Engineer: The target is the restriction modification system DNA specificity subunit from Lactobacillus amylovorus, possibly just one domain of it.

Target sequence: MIKKFDEVFVDKTRLGKKIPKEEYKKKGKYIIIDQGKDKIAGFTDNEDGIFTDVPTIIFGDHTRIIKYIDKPFFLGADGVKVLKSKINNANYKYLYYALKAAYIPNTGYNRHFKWLKKVSINYPSFEKTKTNC

Starting minibinder sequence: SLLRKRRIFMQGIPDMEQVEKKADAKLNIVYAQMEENKGSKRMMKKLNEEKEAIRKSEAAMKAQIIKDALSQ

Folding the sequences together gives this model.
């Protein structure tokens, strides 16, 4: 079924703490996910503000990079969007590849999340419909 | 069957990952050329266009794999 982006996804970025780039460590207790090419941007020993509701999909607002994250994480300093699904028991691997199969045009040095939100998602049923008693 | 659609999609993931690996290899070449040509506006424009063409082609190939999987 073809669904609008806002029928499938919700932005949960506010629930995660952003770590300034100058505070990234090469080793630490928790991972930092930013909008850069590397899946893991760095590490932190901070305990407060970790995002735990995984798996999740990360969108880089300036870079258009999409990541699938299945461990608790902190956000990078800027440009990260954290996406959860409104679909009950959603197939996050499918959603990840569905978003990556969409091409978001480069509009220069700009935010791109507004363009991602215009993408339609074909979401098939992955679970059998149970009969309600 | 709904279980068959999940299985068929999951079987397509290796093909999509191969498409991504090939695109990444091409992009690594473009990134190296960008580093060598930082001082040339003309070359940077051309290299950015090549980068976007690679990404667009990659997305289209992955979209086709998903479309084929969901059509089974």
């Amino acid at each position: 079924m073809i669904k609008k982006f806002d029928e499938v996804f919700v932005d949960k970025t506010r629930l995660g703490k952003k770590i300034p780039k100058e505070e990234y460590k090469k080793k630490g207790k928790y991972i930092i996910i930013d909008q850069g090419k590397d899946k893991i941007a760095g590490f932190t020993d901070n305990e407060d503000g970790i995002f735990t509701d995984v798996p999740t999909i990360i969108f880089g607002d300036h870079t258009r990079i999409i990541k699938y994250i299945d461990k608790p994480f902190f956000l990078g300093a800027d440009g990260v969007k954290v996406l959860k699904s409104k679909i009950n028991n959603a197939n996050y691997k499918y959603l990840y590849y569905a978003l990556k199969a969409a091409y978001i045009p480069n509009t220069g040095y700009n935010r791109h999340f507004k363009w991602l939100k215009k993408v339609s998602i074909n979401y098939p049923s992955f679970e059998k419909t149970k009969t309600n008693c | 069957s709904l279980l068959r659609k999940r299985r068929i999609f999951m079987q397509g993931i290796p093909d999509m990952e191969q498409v991504e690996k090939k695109a990444d290899a091409k992009l690594n070449i473009v990134y190296a050329q960008m580093e060598e040509n930082k001082g040339s506006k003309r070359m940077m424009k051309k290299l950015n266009e090549e980068k976007e063409a690679i990404r667009k082609s990659e997305a289209a190939m992955k979209a086709q794999i998903i479309k084929d999987a969901l059509s089974q």

Analyst: All structures and outcomes here are computed predictions, not assay measurements.

Engineer: The first trial changes the binder's F to K at position 9, E to I at position 17 and E to P at position 52. What do the original residues touch?

Analyst: F9 rests against target K93, Y94 and Y97, and E17 hydrogen-bonds to Y97. E52 forms a salt bridge with target R64 and hydrogen bonds with Y103 and N106. Predicted binding is greatly reduced, and no reliable pose emerges. Charge in an aromatic patch, lost polar bonds or proline in a helix could each be responsible.

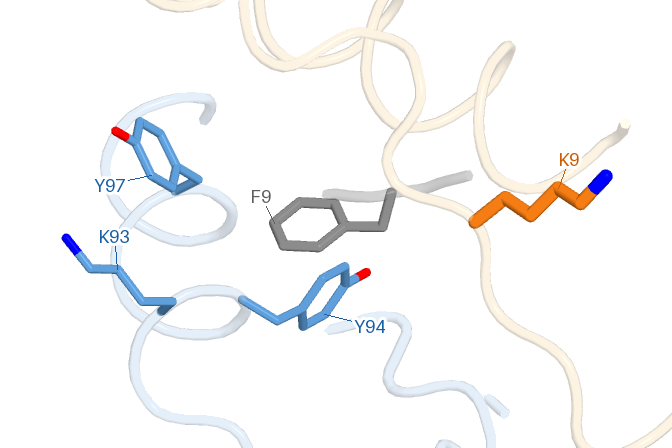
F to K at position 9, overlaid on the earlier pose near K93, Y94 and Y97, with the old side chain gray, the new one orange and target residues blue. Throughout, dashed lines are the polar contacts of just the one model drawn; the discussion ignores those that don't recur across predictions.

Engineer: What about E to Y at position 52 alone?

Analyst: That replaces the partner of target R64, Y103 and N106. The variant scores far below the starting design and has no dependable placement. Tyrosine can hydrogen-bond, but it is bulky and uncharged, so it probably cannot reproduce glutamate's fit beside the arginine.

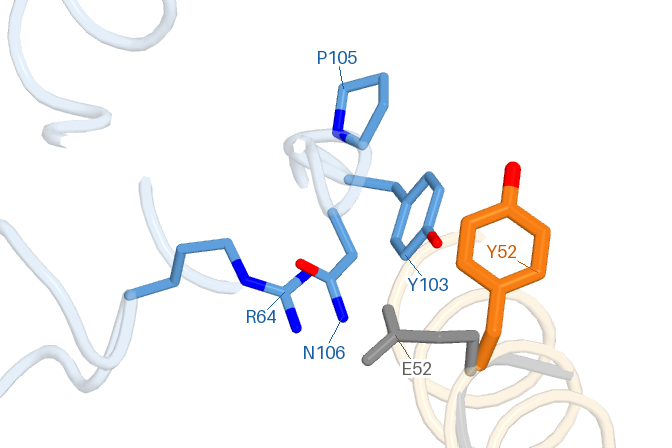
E to Y at position 52, overlaid on the earlier pose near target R64, Y103 and N106.

Engineer: Suppose we take E to D at position 52, with A to E at position 59.

Analyst: E52 pairs with target R64, while A59 sits against target A101 and Y103. Predicted affinity falls sharply, leaving the pose uncertain. Aspartate keeps the charge but may not reach far enough, and glutamate may crowd the space alanine fills.

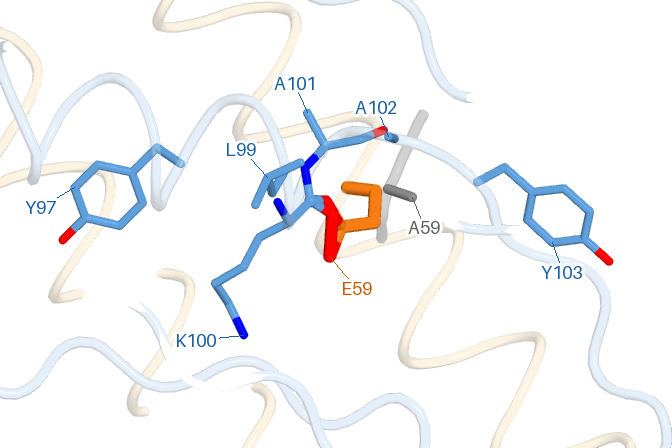
A to E at position 59, with target K100, A101, A102 and Y103.

Engineer: And A to S at position 59, plus L to R at position 70?

Analyst: A59 meets target A101 and Y103, and L70 lies against target Y94 and P124. This pair is predicted to bind much worse, with no trustworthy pose. Both changes put polar groups at largely nonpolar contacts, though I can't separate their effects.

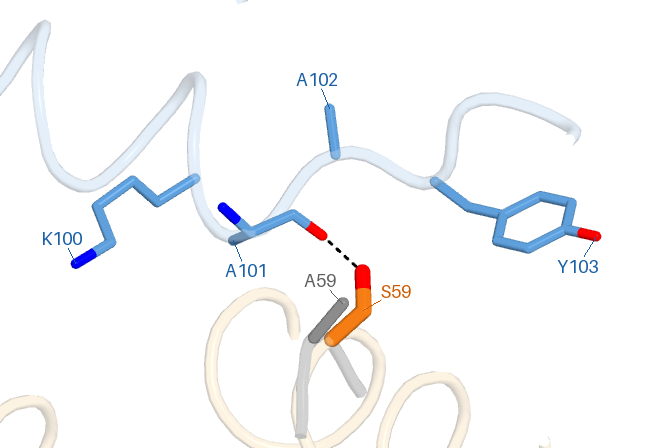
A to S at position 59, with target K100, A101, A102 and Y103.

Engineer: Next come L to Y at position 3, K to D at position 62 and I to E at position 66.

Analyst: L3 touches target K128. K62 contacts target A101 and hydrogen-bonds to the K100 backbone, and I66 leans on Y94 and Y97. Predicted binding is improved, making this the best design so far. Y3 has no stable contact, D62 keeps A101, and E66 both touches and hydrogen-bonds to Y94. The pose shifts: binder F9 trades K93 and Y97 for P124, I13 gains K93 and Y94, and E17 loses its bond to Y97. The new seating may help, but no single change can take the credit.

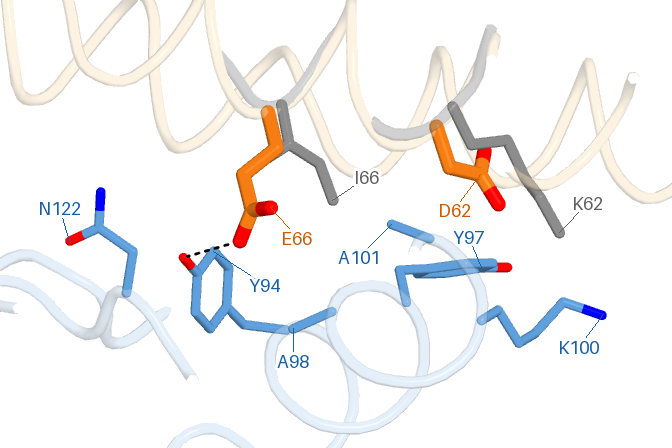
I to E at position 66 and K to D at position 62, with target Y94, Y97, K100 and A101.

Engineer: Building on that, what does D to L at position 62 do?

Analyst: D62 touches only target A101. With leucine, predicted affinity rises, and this becomes the best design so far. L62 reaches target Y97, K100 and A101, although binder L2 loses F126 and I13 loses Y97. A nonpolar side chain likely suits the surface formed by the tyrosine ring, the lysine's carbon chain and the alanine's methyl group.

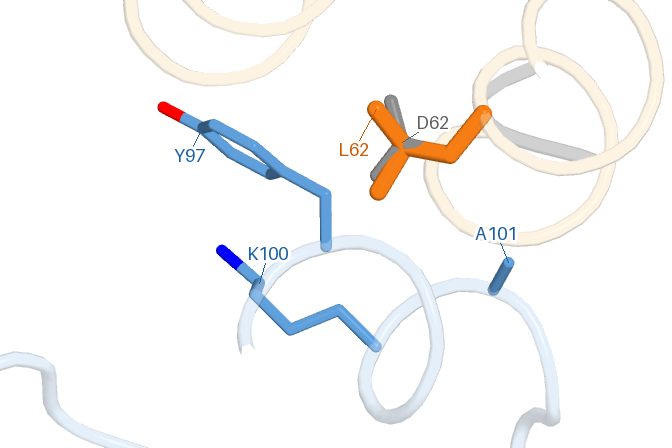
D to L at position 62, with target Y97, K100 and A101.

Engineer: How does F to N at position 9 fare?

Analyst: F9 now nestles against target Y94 and P124. The change is computed to be highly unfavorable, and the binder has no clear placement. A small polar amide presumably cannot replace a broad ring against tyrosine and proline.

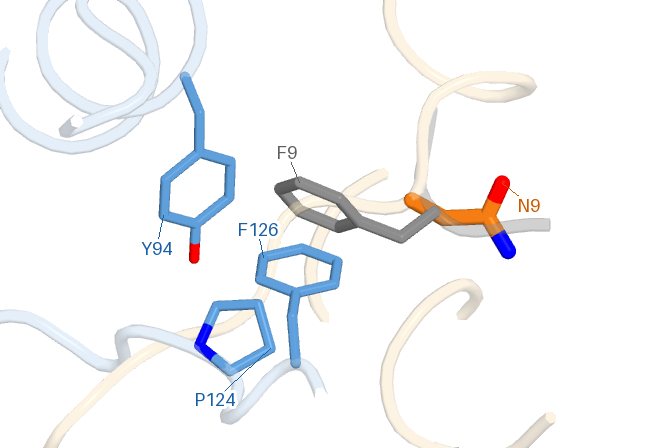
F to N at position 9, overlaid on the earlier pose near target Y94, P124 and F126.

Engineer: Take A to W at position 59 and E to Y at position 66.

Analyst: A59 contacts target A101 and Y103, and E66 hydrogen-bonds to Y94. The result scores far below the best design so far. Yet W59 adds A102 and a bond to the A101 backbone, while Y66 keeps Y94 and adds A98, A101 and a bond to the N122 backbone. Elsewhere, binder I13 and E17 lose K93, and E52 switches its hydrogen bond from Y103 to N106. The large rings may disturb the overall fit despite their added contacts.

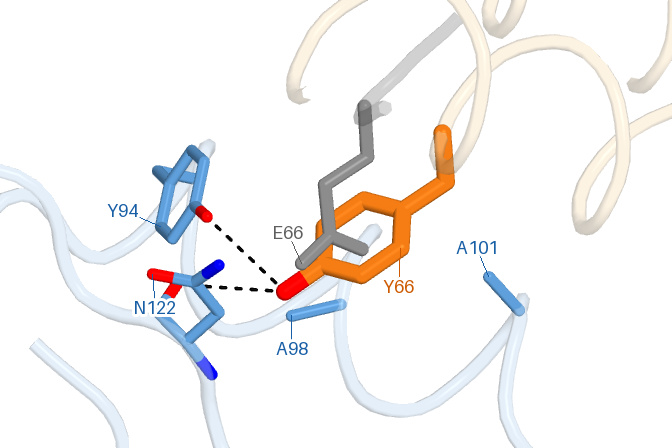
E to Y at position 66, with target Y94, A98, A101 and N122.

Engineer: What happens with M to H at position 16 and L to F at position 62?

Analyst: Both old residues touch target Y97, and L62 also meets K100 and A101. Predicted binding is reduced. The new residues keep those partners, while binder I13 regains Y97 and L70 loses P124. Rigid rings may fit less comfortably here, but the contacts don't settle it.

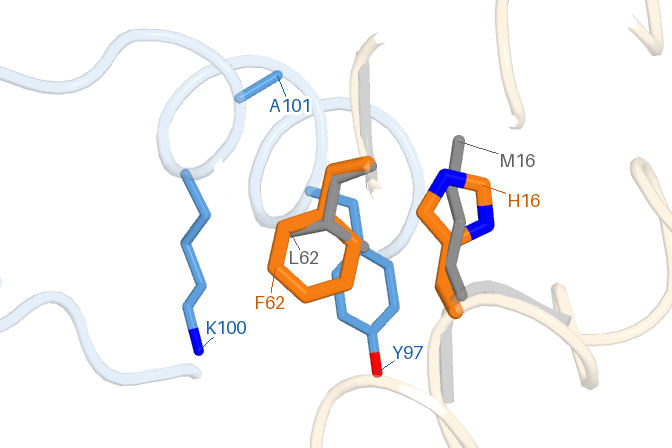
L to F at position 62 and M to H at position 16, with target Y97, K100 and A101.

Engineer: Consider E to Q at position 58, A to P at position 59 and E to A at position 66.

Analyst: E58 forms a salt bridge with target K100, A59 adjoins A101 and Y103, and E66 bonds to Y94. Predicted affinity drops steeply, and no convincing pose appears. Proline may distort the second helix, but the lost charge and the shortened side chain could also matter.

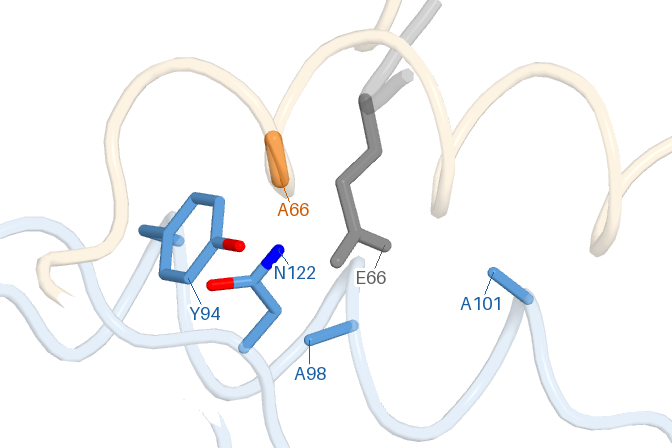
E to A at position 66, overlaid on the earlier pose near target Y94, A98, A101 and N122.

Engineer: Now E to R at position 52, E to A at position 58 and L to K at position 62.

Analyst: The glutamates pair with target R64 and K100 respectively, and L62 covers Y97, K100 and A101. The combination is predicted to bind far worse, with its placement unresolved. It removes acidic partners and brings positive charge toward positive target residues, so repulsion is plausible.

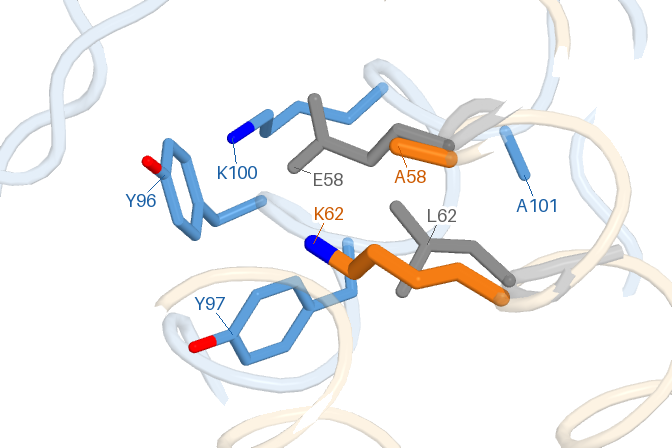
L to K at position 62 and E to A at position 58, overlaid on the earlier pose near target Y97, K100 and A101.

Engineer: What of E to L at position 20 with E to F at position 52?

Analyst: E20 lies against target Y96 and Y97, hydrogen-bonds to both and makes a salt bridge with K100. E52 engages R64, Y103 and N106. Together the changes are computed to be very unfavorable, and the pose is unreliable. Nonpolar replacements probably leave those charged and polar target groups without partners.

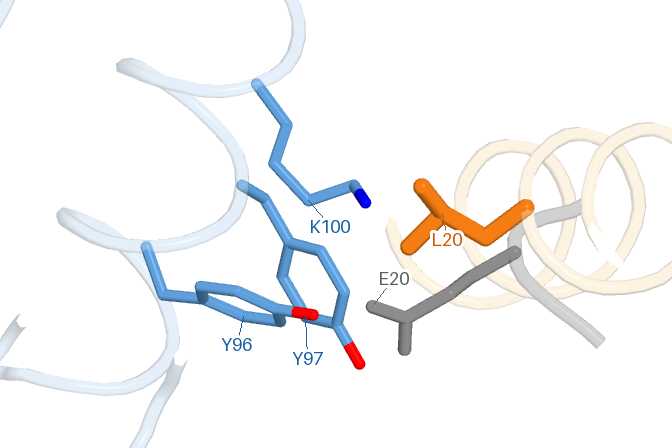
E to L at position 20, with target Y96, Y97 and K100.

Engineer: And L to I at position 62 by itself?

Analyst: L62 sits on target Y97, K100 and A101. Predicted binding is essentially unchanged, so leucine stays. I62 touches the same residues, and binder I13 picks up Y97. This patch seems to accept either shape of medium-sized aliphatic side chain.

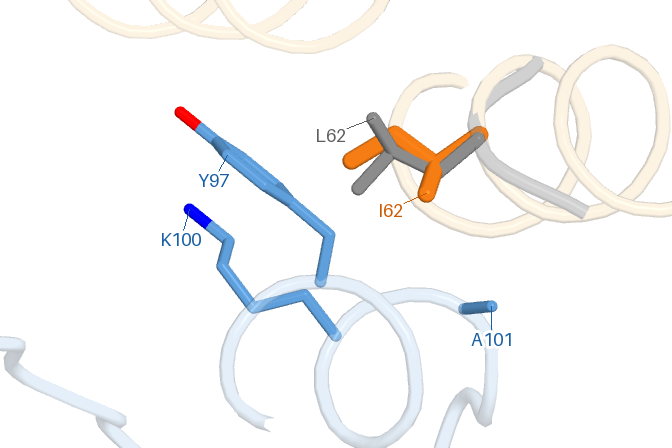
L to I at position 62, with target Y97, K100 and A101.

Engineer: How about L to Y at position 2 and K to Y at position 56?

Analyst: L2 only grazes target E127, and K56 rests on Y103. The variant scores about level with the best design so far and isn't kept. Y2 contacts K128, and Y56 still meets Y103. Both positions appear tolerant, unless their effects cancel.

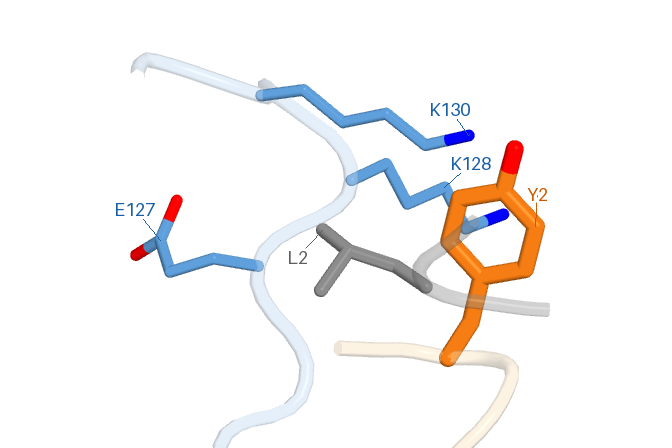
L to Y at position 2, with target E127, K128 and K130.

Engineer: What does E to V at position 20 do alone?

Analyst: E20 links target Y96, Y97 and K100. Predicted binding is sharply reduced, with no well-defined pose. Valine offers neither charge nor side-chain hydrogen bonds, and it is less suited to helices. With nothing else changed, this is direct evidence that the predictions depend on the glutamate.

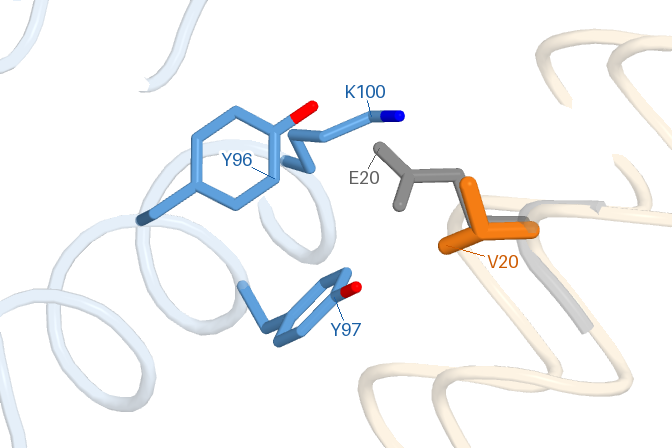
E to V at position 20, overlaid on the earlier pose near target Y96, Y97 and K100.

Engineer: Another trial has E to G at position 52, A to S at position 63 and E to N at position 66.

Analyst: E52 engages target R64, Y103 and N106, A63 brushes A101, and E66 bonds to Y94. Predicted affinity falls a long way. S63 and N66 preserve their predecessors' contacts, but G52 merely skims Y103. Binder L2 gains F126 and I13 loses K93. Losing E52's bonds is the likeliest cause, consistent with the tyrosine trial at that position.

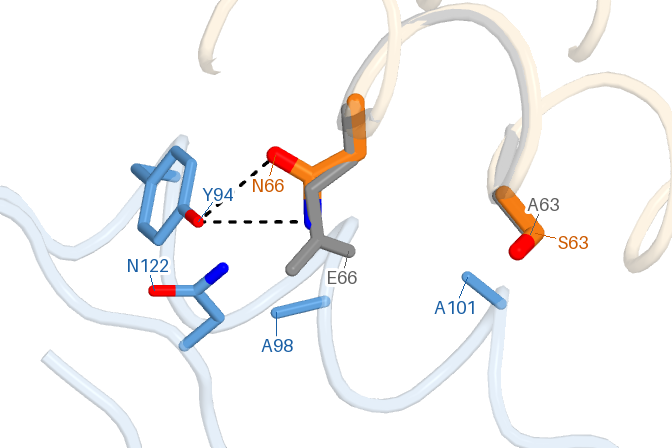
E to N at position 66 and A to S at position 63, with target Y94, A98, A101 and N122.

Engineer: Then F to L at position 9 and L to T at position 62?

Analyst: F9 contacts target Y94 and P124, and L62 spans Y97, K100 and A101. The pair is predicted to bind worse. L9 keeps Y94 but loses P124, and T62 no longer reaches K100. Both smaller side chains probably cover too little surface.

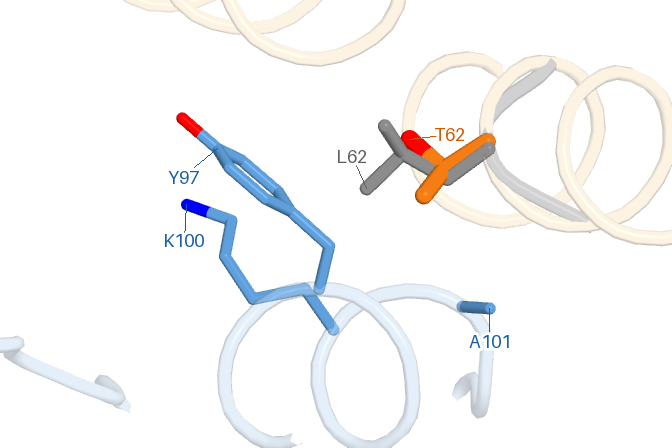
L to T at position 62, with target Y97, K100 and A101.

Engineer: What about Y to L at position 3 and G to A at position 12?

Analyst: Y3 has only a faint contact with target K128, and G12 has no consistent contact. This variant scores above the best design so far and takes its place. Neither new residue holds a steady contact, but binder K5 gains P124 and F9 gains Y123, while E66 loses its hydrogen bond to Y94. Alanine may stabilize the first helix better than glycine, though the return to leucine could contribute.

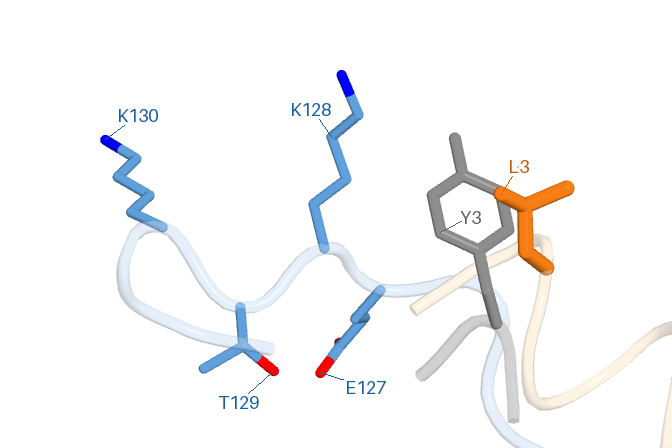
Y to L at position 3, with target E127, K128, T129 and K130.

Engineer: From there, take F to I at position 9, E to M at position 20 and A to F at position 59.

Analyst: F9 now touches target N91, Y94, Y123 and P124. E20 bonds to Y96, Y97 and K100, and A59 meets A101 and Y103. Predicted binding is far weaker, and no credible pose remains. The lost ring, the lost charge and the added bulk are all possible causes.

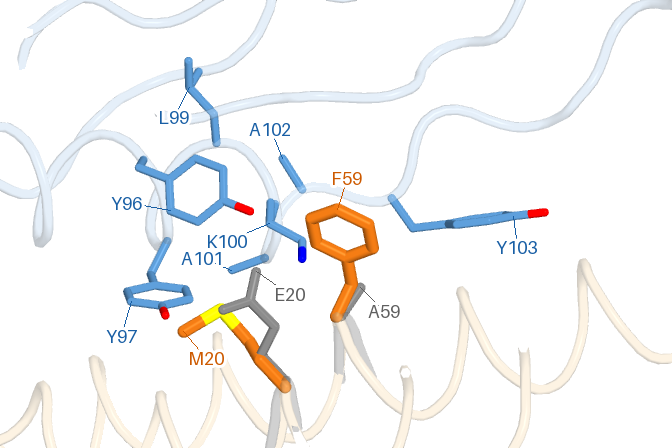
E to M at position 20 and A to F at position 59, overlaid on the earlier pose near target Y96, Y97, K100, A101 and Y103.

Engineer: Which design comes out best overall?

Analyst: The one carrying G to A at position 12, K to L at position 62 and I to E at position 66, with position 3 back to leucine. It is predicted to bind far better than the start, and its modelled interface is confident.

Final sequence: SLLRKRRIFMQAIPDMEQVEKKADAKLNIVYAQMEENKGSKRMMKKLNEEKEAIRKSEAAMLAQIEKDALSQ

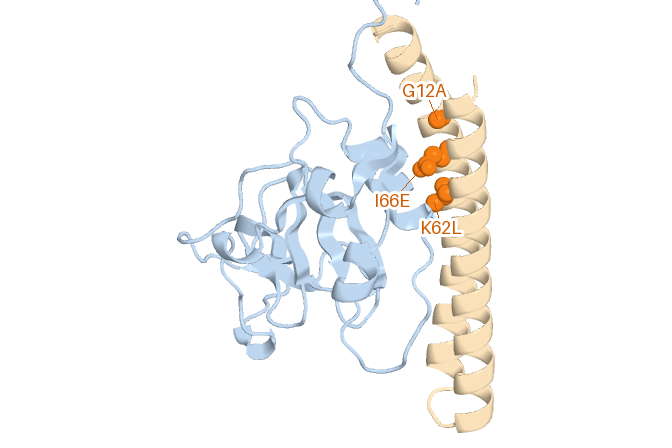
The final complex, with the target pale blue, the binder pale orange and side chains that differ from the start as orange spheres.

Engineer: So what does this target want from a binder?

Analyst: The predictions favor well-fitted nonpolar contacts flanked by acidic side chains. On the binder, they favor phenylalanine at position 9 against target Y94, Y123 and P124, and leucine or isoleucine at position 62 against Y97, K100 and A101. They also favor glutamate at position 20 for Y96, Y97 and K100, and at position 52 for R64, Y103 and N106. Single changes support each of these.

Less certain, because they were only changed alongside others, are alanine at position 59 against A101 and Y103, glutamate at 58 near K100, leucine at 70 against P124 and helix-friendly alanine at 12. Glutamate at 66 accompanies an improvement, but its hydrogen bond to Y94 appears dispensable. Positions 2 and 56 seem more forgiving.

The predictions argue against replacing E20 or E52, shrinking F9, putting bulky rings at 59 and 66 together, adding positive charge near target R64 and K100, or placing proline within the second helix.